Engineer: The target is the bacterial HTH-type transcriptional regulator DdrOC: MESLAQRFGRVVRDMRVERGLSQVDFGERCGFYQTYLSRIENGRANPSLNAVEVIANALGVTVYQLFDRVRDS
The starting nanobody is: QLQLVETGGGLVKPGGSLRLSCVVSGFYVDLLYLAWVRQAPGKELEWVSSIDGILGDTYYEDSVKGRFTISTDNAKNTLYLQMSSLKPEDTAVYYCARLSFSGVEYDYWGQGTQVTVSS

In silico complex, binder last:
């Protein structure tokens, strides 16, 4: 069974790729340390709500829109 | 714009305790690597303690292990240093600092708070 962290990470990766952003460029946009975004996208991190908010803002969506995508994934 | 403001310094007798605070604004403490660094009169900067805000891991310089505790309060976006069993050698200006996202240097610093341990 896929965890919420795994589904979230996959959705974040998909939305980043759709926007033509590399992991490096998106990580810099979020203000994340070098490996943290990769760990989130691969479901190996359990991001805080603060991290989720930063990600949503960097993708140009609300947290609710982001989780709508997670729900439909 | 990230800002760090230290408070809580003061004069204490040897063996006493003091808690330093570093209020962080402009970014979330649970997404930062934060450190306490001190400078005694006429000495170079000395790293004291660090916390990985993401994972919660803590690290201490050997001379302060068992006496100092670093922590964060995410609701207040604040870094703490609880100091106990204070010694005259702990007398210094204490700074909080953020490890840059490159991981090589501290790029944001507070103004510092004076701790004086004297009988």
């Amino acid at each position: 069974m896929e965890s919420l962290a795994q589904r979230f990470g996959r959705v974040v990766r998909d939305m980043r790729v759709e926007r033509g952003l590399s992991q490096v460029d998106f990580g810099e946009r979020c203000g994340f340390y070098q490996t943290y975004l990769s760990r989130i996208e691969n479901g190996r991190a359990n991001p805080s709500l603060n991290a989720v908010e930063v990600i949503a803002n960097a993708l140009g969506v609300t947290v609710y829109q982001l989780f709508d995508r997670v729900r439909d994934s | 714009q990230l800002q760090l403001v230290e408070t809580g310094g003061g004069l204490v007798k040897p063996g006493g305790s003091l808690r330093l605070s570093c209020v962080v604004s402009g970014f979330y403490v649970d997404l930062l690597y934060l450190a306490w660094v001190r400078q005694a009169p006429g000495k170079e900067l000395e790293w004291v303690s660090s916390i990985d805000g993401i994972l919660g891991d803590t690290y201490y310089e050997d001379s302060v292990k068992g006496r100092f505790t670093i922590s964060t309060d995410n609701a207040k976006n604040t870094l703490y240093l609880q100091m106990s069993s204070l010694k005259p050698e702990d007398t210094a200006v204490y700074y909080c600092a953020r490890l840059s996202f490159s991981g090589v240097e501290y790029d944001y610093w507070g103004q510092g708070t004076q701790v004086t341990v004297s009988s």
How does it sit?

Analyst: All structures and outcomes here are model predictions, untested by experiment. Numbering is sequential along each chain, and residues are the binder's unless labelled target.

In CDR1, Phe27 rests on target Gly31 and Leu31 on target Phe32 and Ala51. Tyr28 hydrogen-bonds to target Glu53, and Asp30 to target Ser48 and Asn50. Binder Tyr33, Leu99 and Phe101 gather around target Tyr33, while CDR2's Ile54 meets target Tyr36.

Engineer: True or false: p.Leu32Asn with p.Arg98Trp weakens binding.

Analyst: True, predicted binding is far weaker. Both original residues only graze target Tyr33, yet the variant has no reliable pose. Those slight contacts don't explain the loss.

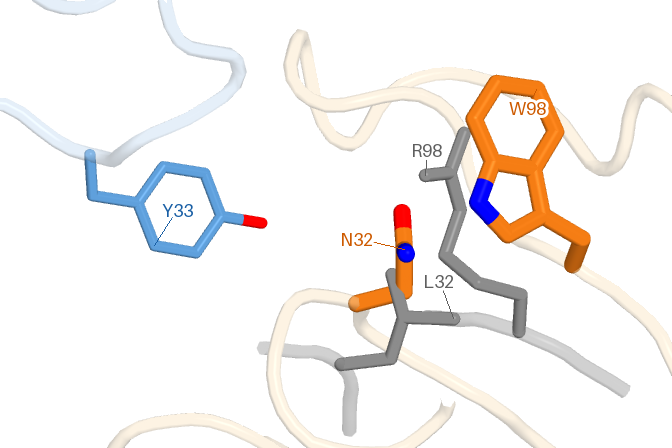
Mutations p.Leu32Asn and p.Arg98Trp near target Tyr33, with old side chains gray, new ones orange and target residues blue. Dashes in these pictures mark polar contacts in a single prediction; the text follows the consensus of the predictions, so the two can differ.

Engineer: Does combining p.Tyr28His, p.Ile54Pro, p.Leu55Glu and p.Val104Asp tighten binding?

Analyst: Yes, modelled binding is far tighter, and this becomes the template for further mutations. Glu55 forms a salt bridge with target Arg39, where leucine had no steady partner. Pro54 touches target Tyr33 as well as Tyr36. His28 keeps target Asn50 but loses target Glu53 and Val54, and position 104 stays unengaged. Two backbone hydrogen bonds with target Tyr33 also go. The new charge pair plausibly helps, but no mutation is isolated.

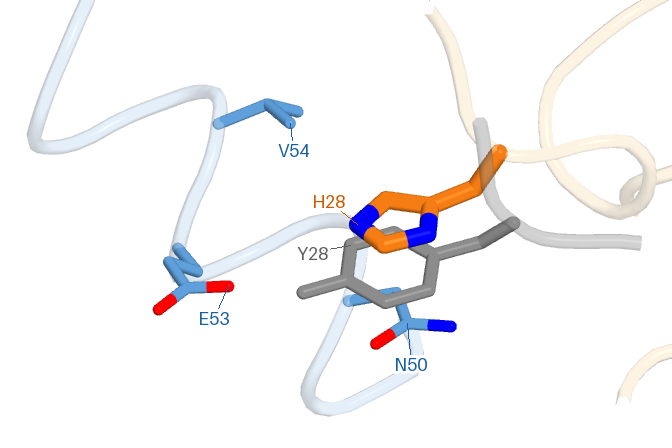
Mutation p.Tyr28His beside target Asn50, Glu53 and Val54.

Engineer: Gain, loss or no change from p.His28Pro?

Analyst: A large predicted loss. Proline still meets target Asn50, but Leu31 leaves target Val54 and Leu32 leaves target Gly31. Proline's constrained backbone may distort CDR1.

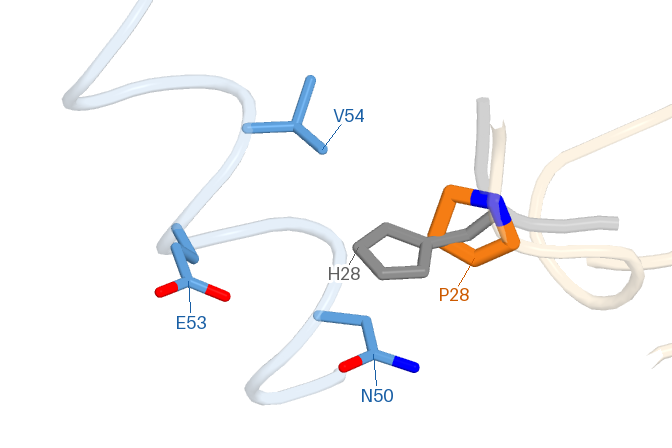
Mutation p.His28Pro beside target Asn50, Glu53 and Val54.

Engineer: Is p.His28Pro with p.Asp30Ser, p.Tyr33Ala and p.Glu55Asp a downgrade?

Analyst: Yes, a steep predicted downgrade, with no dependable placement. Besides adding proline, it shortens side chains that reached target Asn50, Tyr33 and Arg39, and any of these changes could contribute.

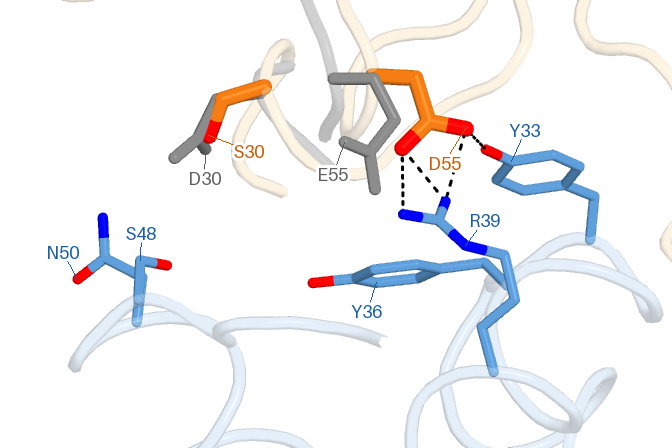
Mutations p.Glu55Asp and p.Asp30Ser with target Tyr33, Tyr36, Arg39, Ser48 and Asn50.

Engineer: Does p.Arg98Tyr raise, lower or preserve binding?

Analyst: It sharply lowers computed binding. In the template, CDR3's Arg98 forms a salt bridge with target Glu28, whereas tyrosine merely brushes target Gly31. This site appears to want a positive charge.

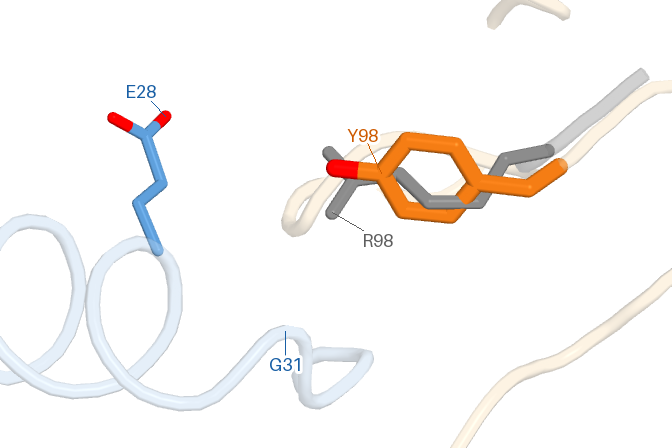
Mutation p.Arg98Tyr near target Glu28 and Gly31.

Engineer: True or false: p.Asp52Leu makes a weaker binder.

Analyst: True, it is predicted to be much weaker. Asp52 in CDR2 lies against target Tyr33 and hydrogen-bonds to it. Leucine's side chain cannot hydrogen-bond and may also disturb the loop, though the pose is too uncertain to tell.

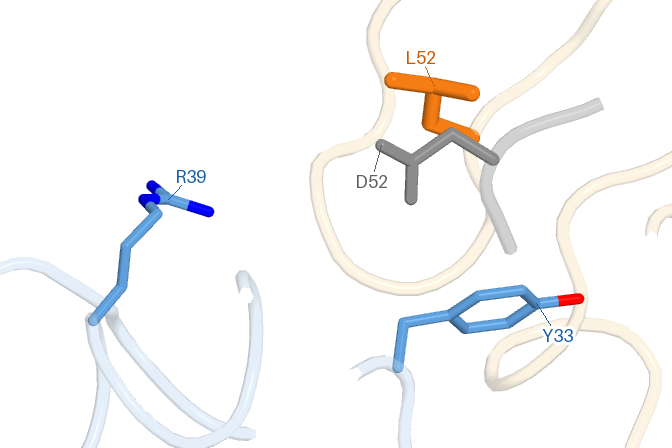
Mutation p.Asp52Leu near target Tyr33 and Arg39.

Engineer: Does p.His28Phe with p.Tyr33Leu bind more tightly than the template?

Analyst: No, expected binding is far weaker. Phe28 and Phe27 gain target Val54, and Leu33 still meets target Tyr33. However, Asp30 loses its hydrogen bond to target Asn50, and Leu31 and Leu32 lose target Val54 and Gly31 respectively. The new packing may displace useful CDR1 contacts, and either mutation could be responsible.

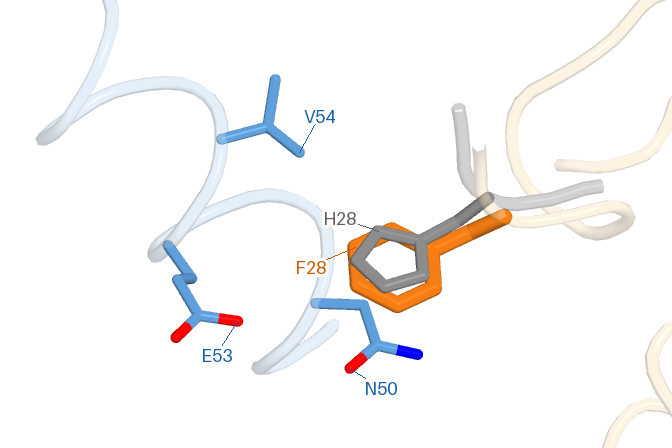
Mutation p.His28Phe beside target Asn50, Glu53 and Val54.

Engineer: Gain, loss or no change from p.Ser102Arg?

Analyst: A predicted gain, and the template takes it on. Serine at this CDR3 position skims target Gln34, and arginine skims target Val24 too. Such light contacts leave the gain unexplained.

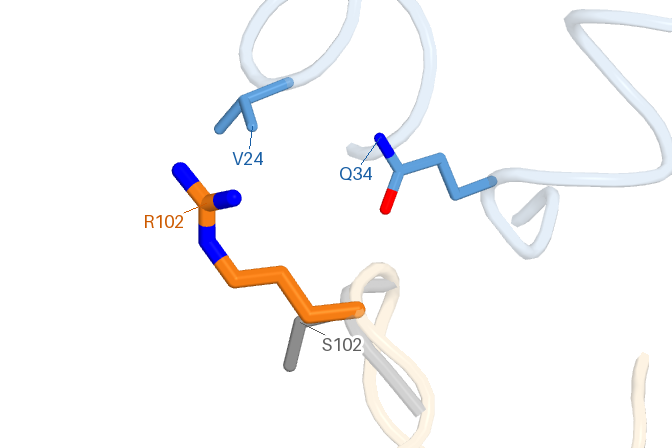
Mutation p.Ser102Arg near target Val24 and Gln34.

Engineer: Should p.Phe27Pro with p.Arg102Trp count as a downgrade?

Analyst: Yes, a severe one in the predictions, with no trustworthy pose. It removes the aromatic ring covering target Cys30 and Gly31 and puts a bulky one near target Val24 and Gln34. Either could be costly.

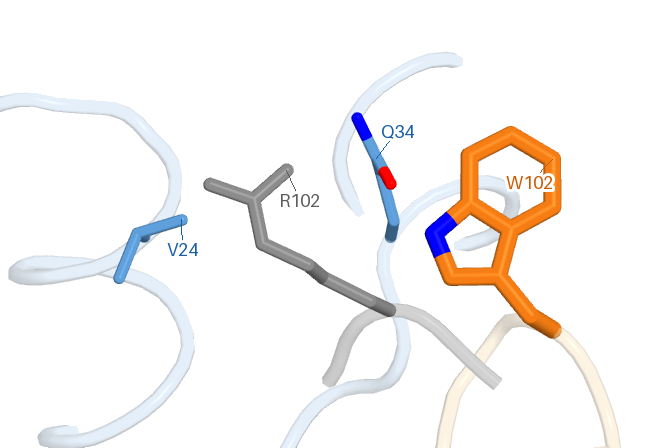
Mutation p.Arg102Trp, overlaid on the template's pose, near target Val24 and Gln34.

Engineer: Do p.Asp52Glu, p.Arg98Leu, p.Phe101Leu and p.Arg102Gln together raise, lower or preserve binding?

Analyst: They greatly lower predicted binding and leave the placement uncertain. Leu98 cannot pair with target Glu28, and Leu101 may underfill the space phenylalanine occupies among target Gln23, Val24, Gly27, Tyr33, Gln34 and Leu37. The changes at binder positions 52 and 102, beside target Tyr33 and Gln34 respectively, could also matter.

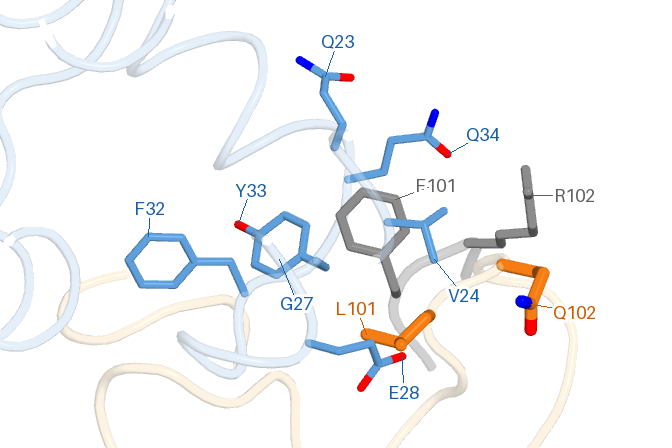
Mutations p.Phe101Leu and p.Arg102Gln, overlaid on the template's pose, with target Gln23, Val24, Gly27, Tyr33 and Gln34.

Engineer: True or false: combining p.Leu31Ile, p.Leu32Ile, p.Glu55Gln and p.Arg98Tyr weakens binding.

Analyst: True, computed binding is far weaker. Both isoleucines keep the leucines' partners, but two salt bridges go. Gln55 only hydrogen-bonds to target Arg39, and Tyr98 trades target Glu28 for the backbone of target Gly31. Neutral hydrogen bonds seem poor substitutes, consistent with the round testing p.Arg98Tyr alone.

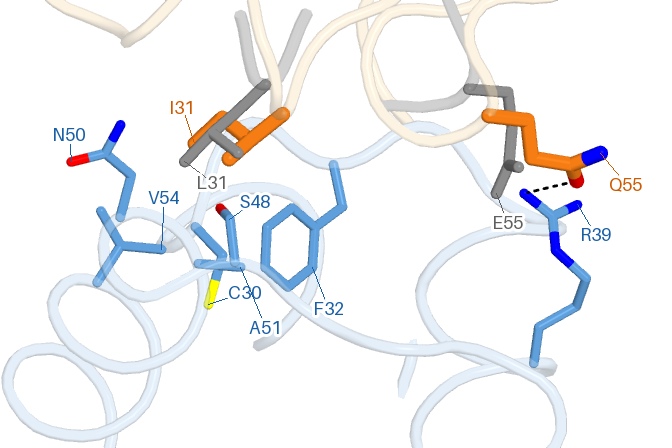
Mutations p.Leu31Ile and p.Glu55Gln with target Phe32, Arg39, Asn50, Ala51 and Val54.

Engineer: Does p.His28Tyr with p.Asp107Ser bind more tightly than the template?

Analyst: Yes, predicted binding is tighter, and both carry forward. The restored Tyr28 adds packing on target Glu53 and Val54 and a hydrogen bond to that glutamate. Ser107 removes a negative charge near target Glu28, and Arg98 gains hydrogen bonds to the backbone of target Gly31 and Phe32. Better packing, less repulsion or both may outweigh Asp30 and Asp52 losing their bonds to target Asn50 and Tyr33.

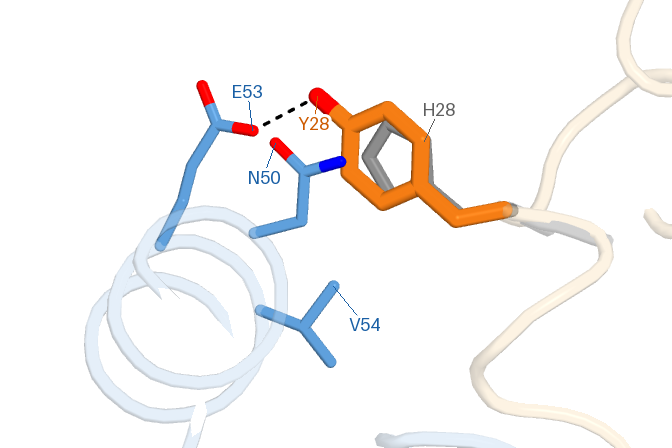
Mutation p.His28Tyr beside target Asn50, Glu53 and Val54.

Engineer: Gain, loss or no change from p.Leu32Ala, p.Tyr33Gly, p.Pro54Ile and p.Glu55Leu?

Analyst: A heavy predicted loss, without a credible pose. The set cuts back side chains lying on target Gly31 and Tyr33, replaces the proline against target Tyr36 and removes the charge facing target Arg39. Their shares cannot be separated.

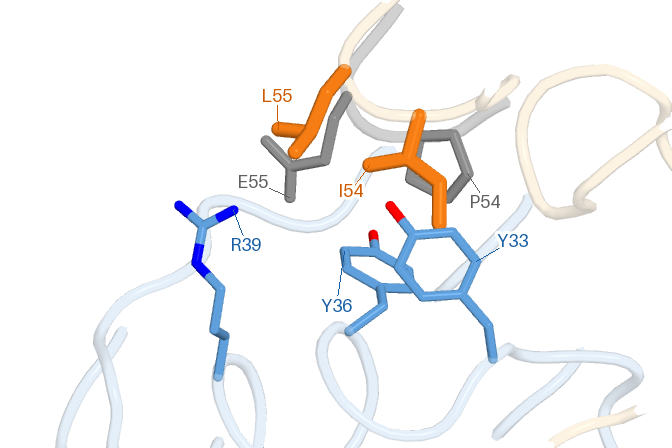
Mutations p.Pro54Ile and p.Glu55Leu near target Tyr33, Tyr36 and Arg39.

Engineer: Is p.Gly103Asp a downgrade?

Analyst: Yes, a large modelled downgrade. Glycine grazes target Tyr33, while aspartate finds no steady partner. Arg102 gains a salt bridge with target Asp25, but Phe101 loses its backbone hydrogen bond to target Gln34, and Arg98 its bond to target Phe32. Glycine may permit a CDR3 shape that aspartate disfavors.

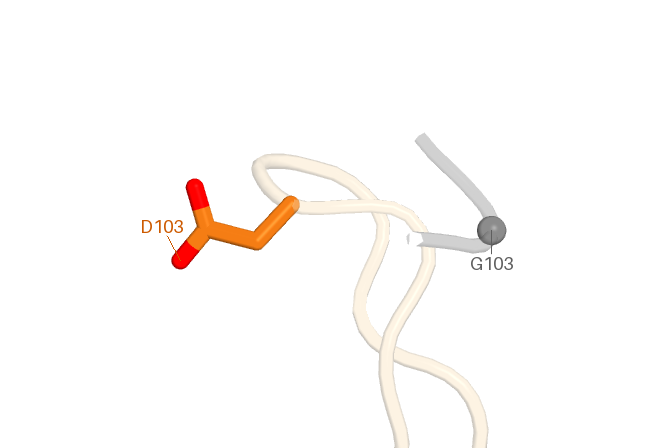
Mutation p.Gly103Asp, with the template overlaid on the variant's pose.

Engineer: Do p.Leu32Ala, p.Pro54Ile, p.Glu55Asp and p.Arg102Asn raise, lower or preserve binding?

Analyst: They sharply lower predicted binding. Asp55 loses target Arg39, perhaps for lack of reach. Ala32 scarcely meets target Gly31, Asn102 lacks the backbone hydrogen bond Arg102 now makes with target Gln34, and Phe27 leaves target Cys30 and Gly31. Ile54's added contact with target Tyr33 apparently cannot compensate.

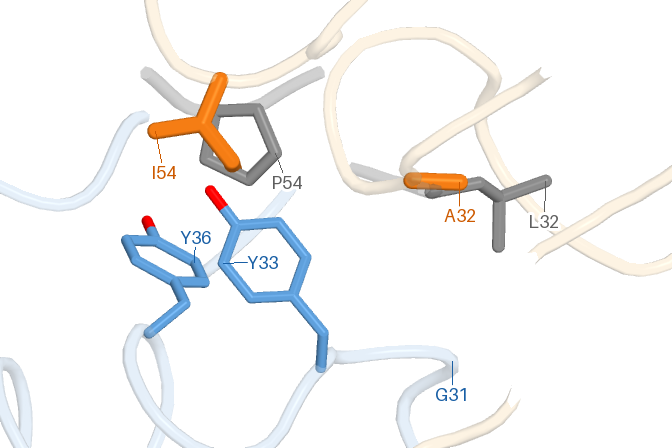
Mutations p.Pro54Ile and p.Leu32Ala near target Gly31, Tyr33 and Tyr36.

Engineer: True or false: combining p.Leu31Gln, p.Tyr33Val, p.Arg98Ser and p.Phe101Ser weakens binding.

Analyst: True, expected binding is far weaker, with no reliable pose. A polar side chain replaces the leucine against target Phe32, Ala51 and Val54, two rings around target Tyr33 disappear, and target Glu28 loses its charged partner. Several anchors probably fail together.

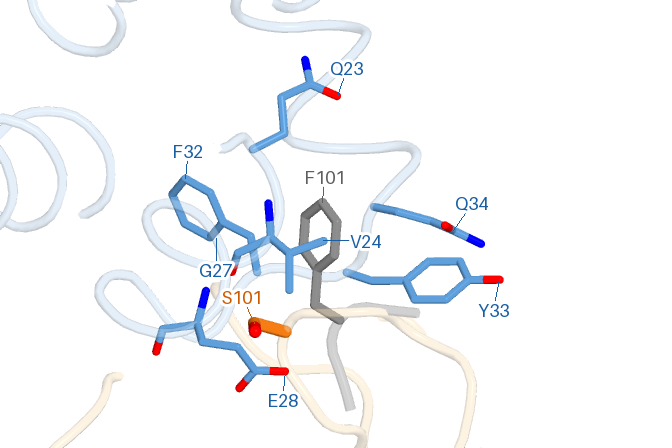
Mutation p.Phe101Ser, overlaid on the template's pose, with target Gln23, Val24, Gly27, Glu28, Tyr33 and Gln34.

Engineer: Which design is best overall?

Analyst: The one carrying p.Ile54Pro, p.Leu55Glu, p.Ser102Arg, p.Val104Asp and p.Asp107Ser, predicted to bind far better than the start: QLQLVETGGGLVKPGGSLRLSCVVSGFYVDLLYLAWVRQAPGKELEWVSSIDGPEGDTYYEDSVKGRFTISTDNAKNTLYLQMSSLKPEDTAVYYCARLSFRGDEYSYWGQGTQVTVSS

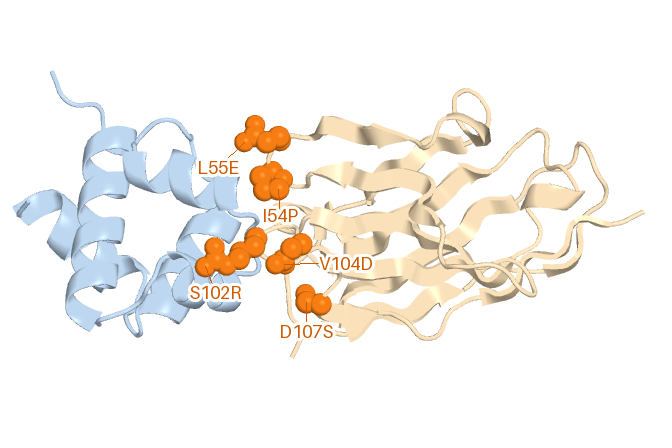
The final complex, target pale blue and binder pale orange, with side chains that differ from the start as orange spheres.

Engineer: What does this target want from a binder?

Analyst: The predictions favor nonpolar packing supported by salt bridges. Phe101 supplies a ring among target Val24, Gly27, Tyr33 and Leu37. Binder Phe27, Leu31, Leu32 and Tyr33 cover target Cys30 through Tyr33, Pro54 meets target Tyr36, and Tyr28 offers a ring and hydroxyl near target Glu53. Arginine at 98 suits target Glu28, glutamate at 55 suits target Arg39, and arginine is preferred to serine at 102.

They argue against proline at 28, leucine at 52, aspartate at 103 and losing Arg98. Less certainly, since these changes come in groups, they disfavor shrinking the packing residues, shortening or neutralizing Glu55, and placing an acid near target Glu28.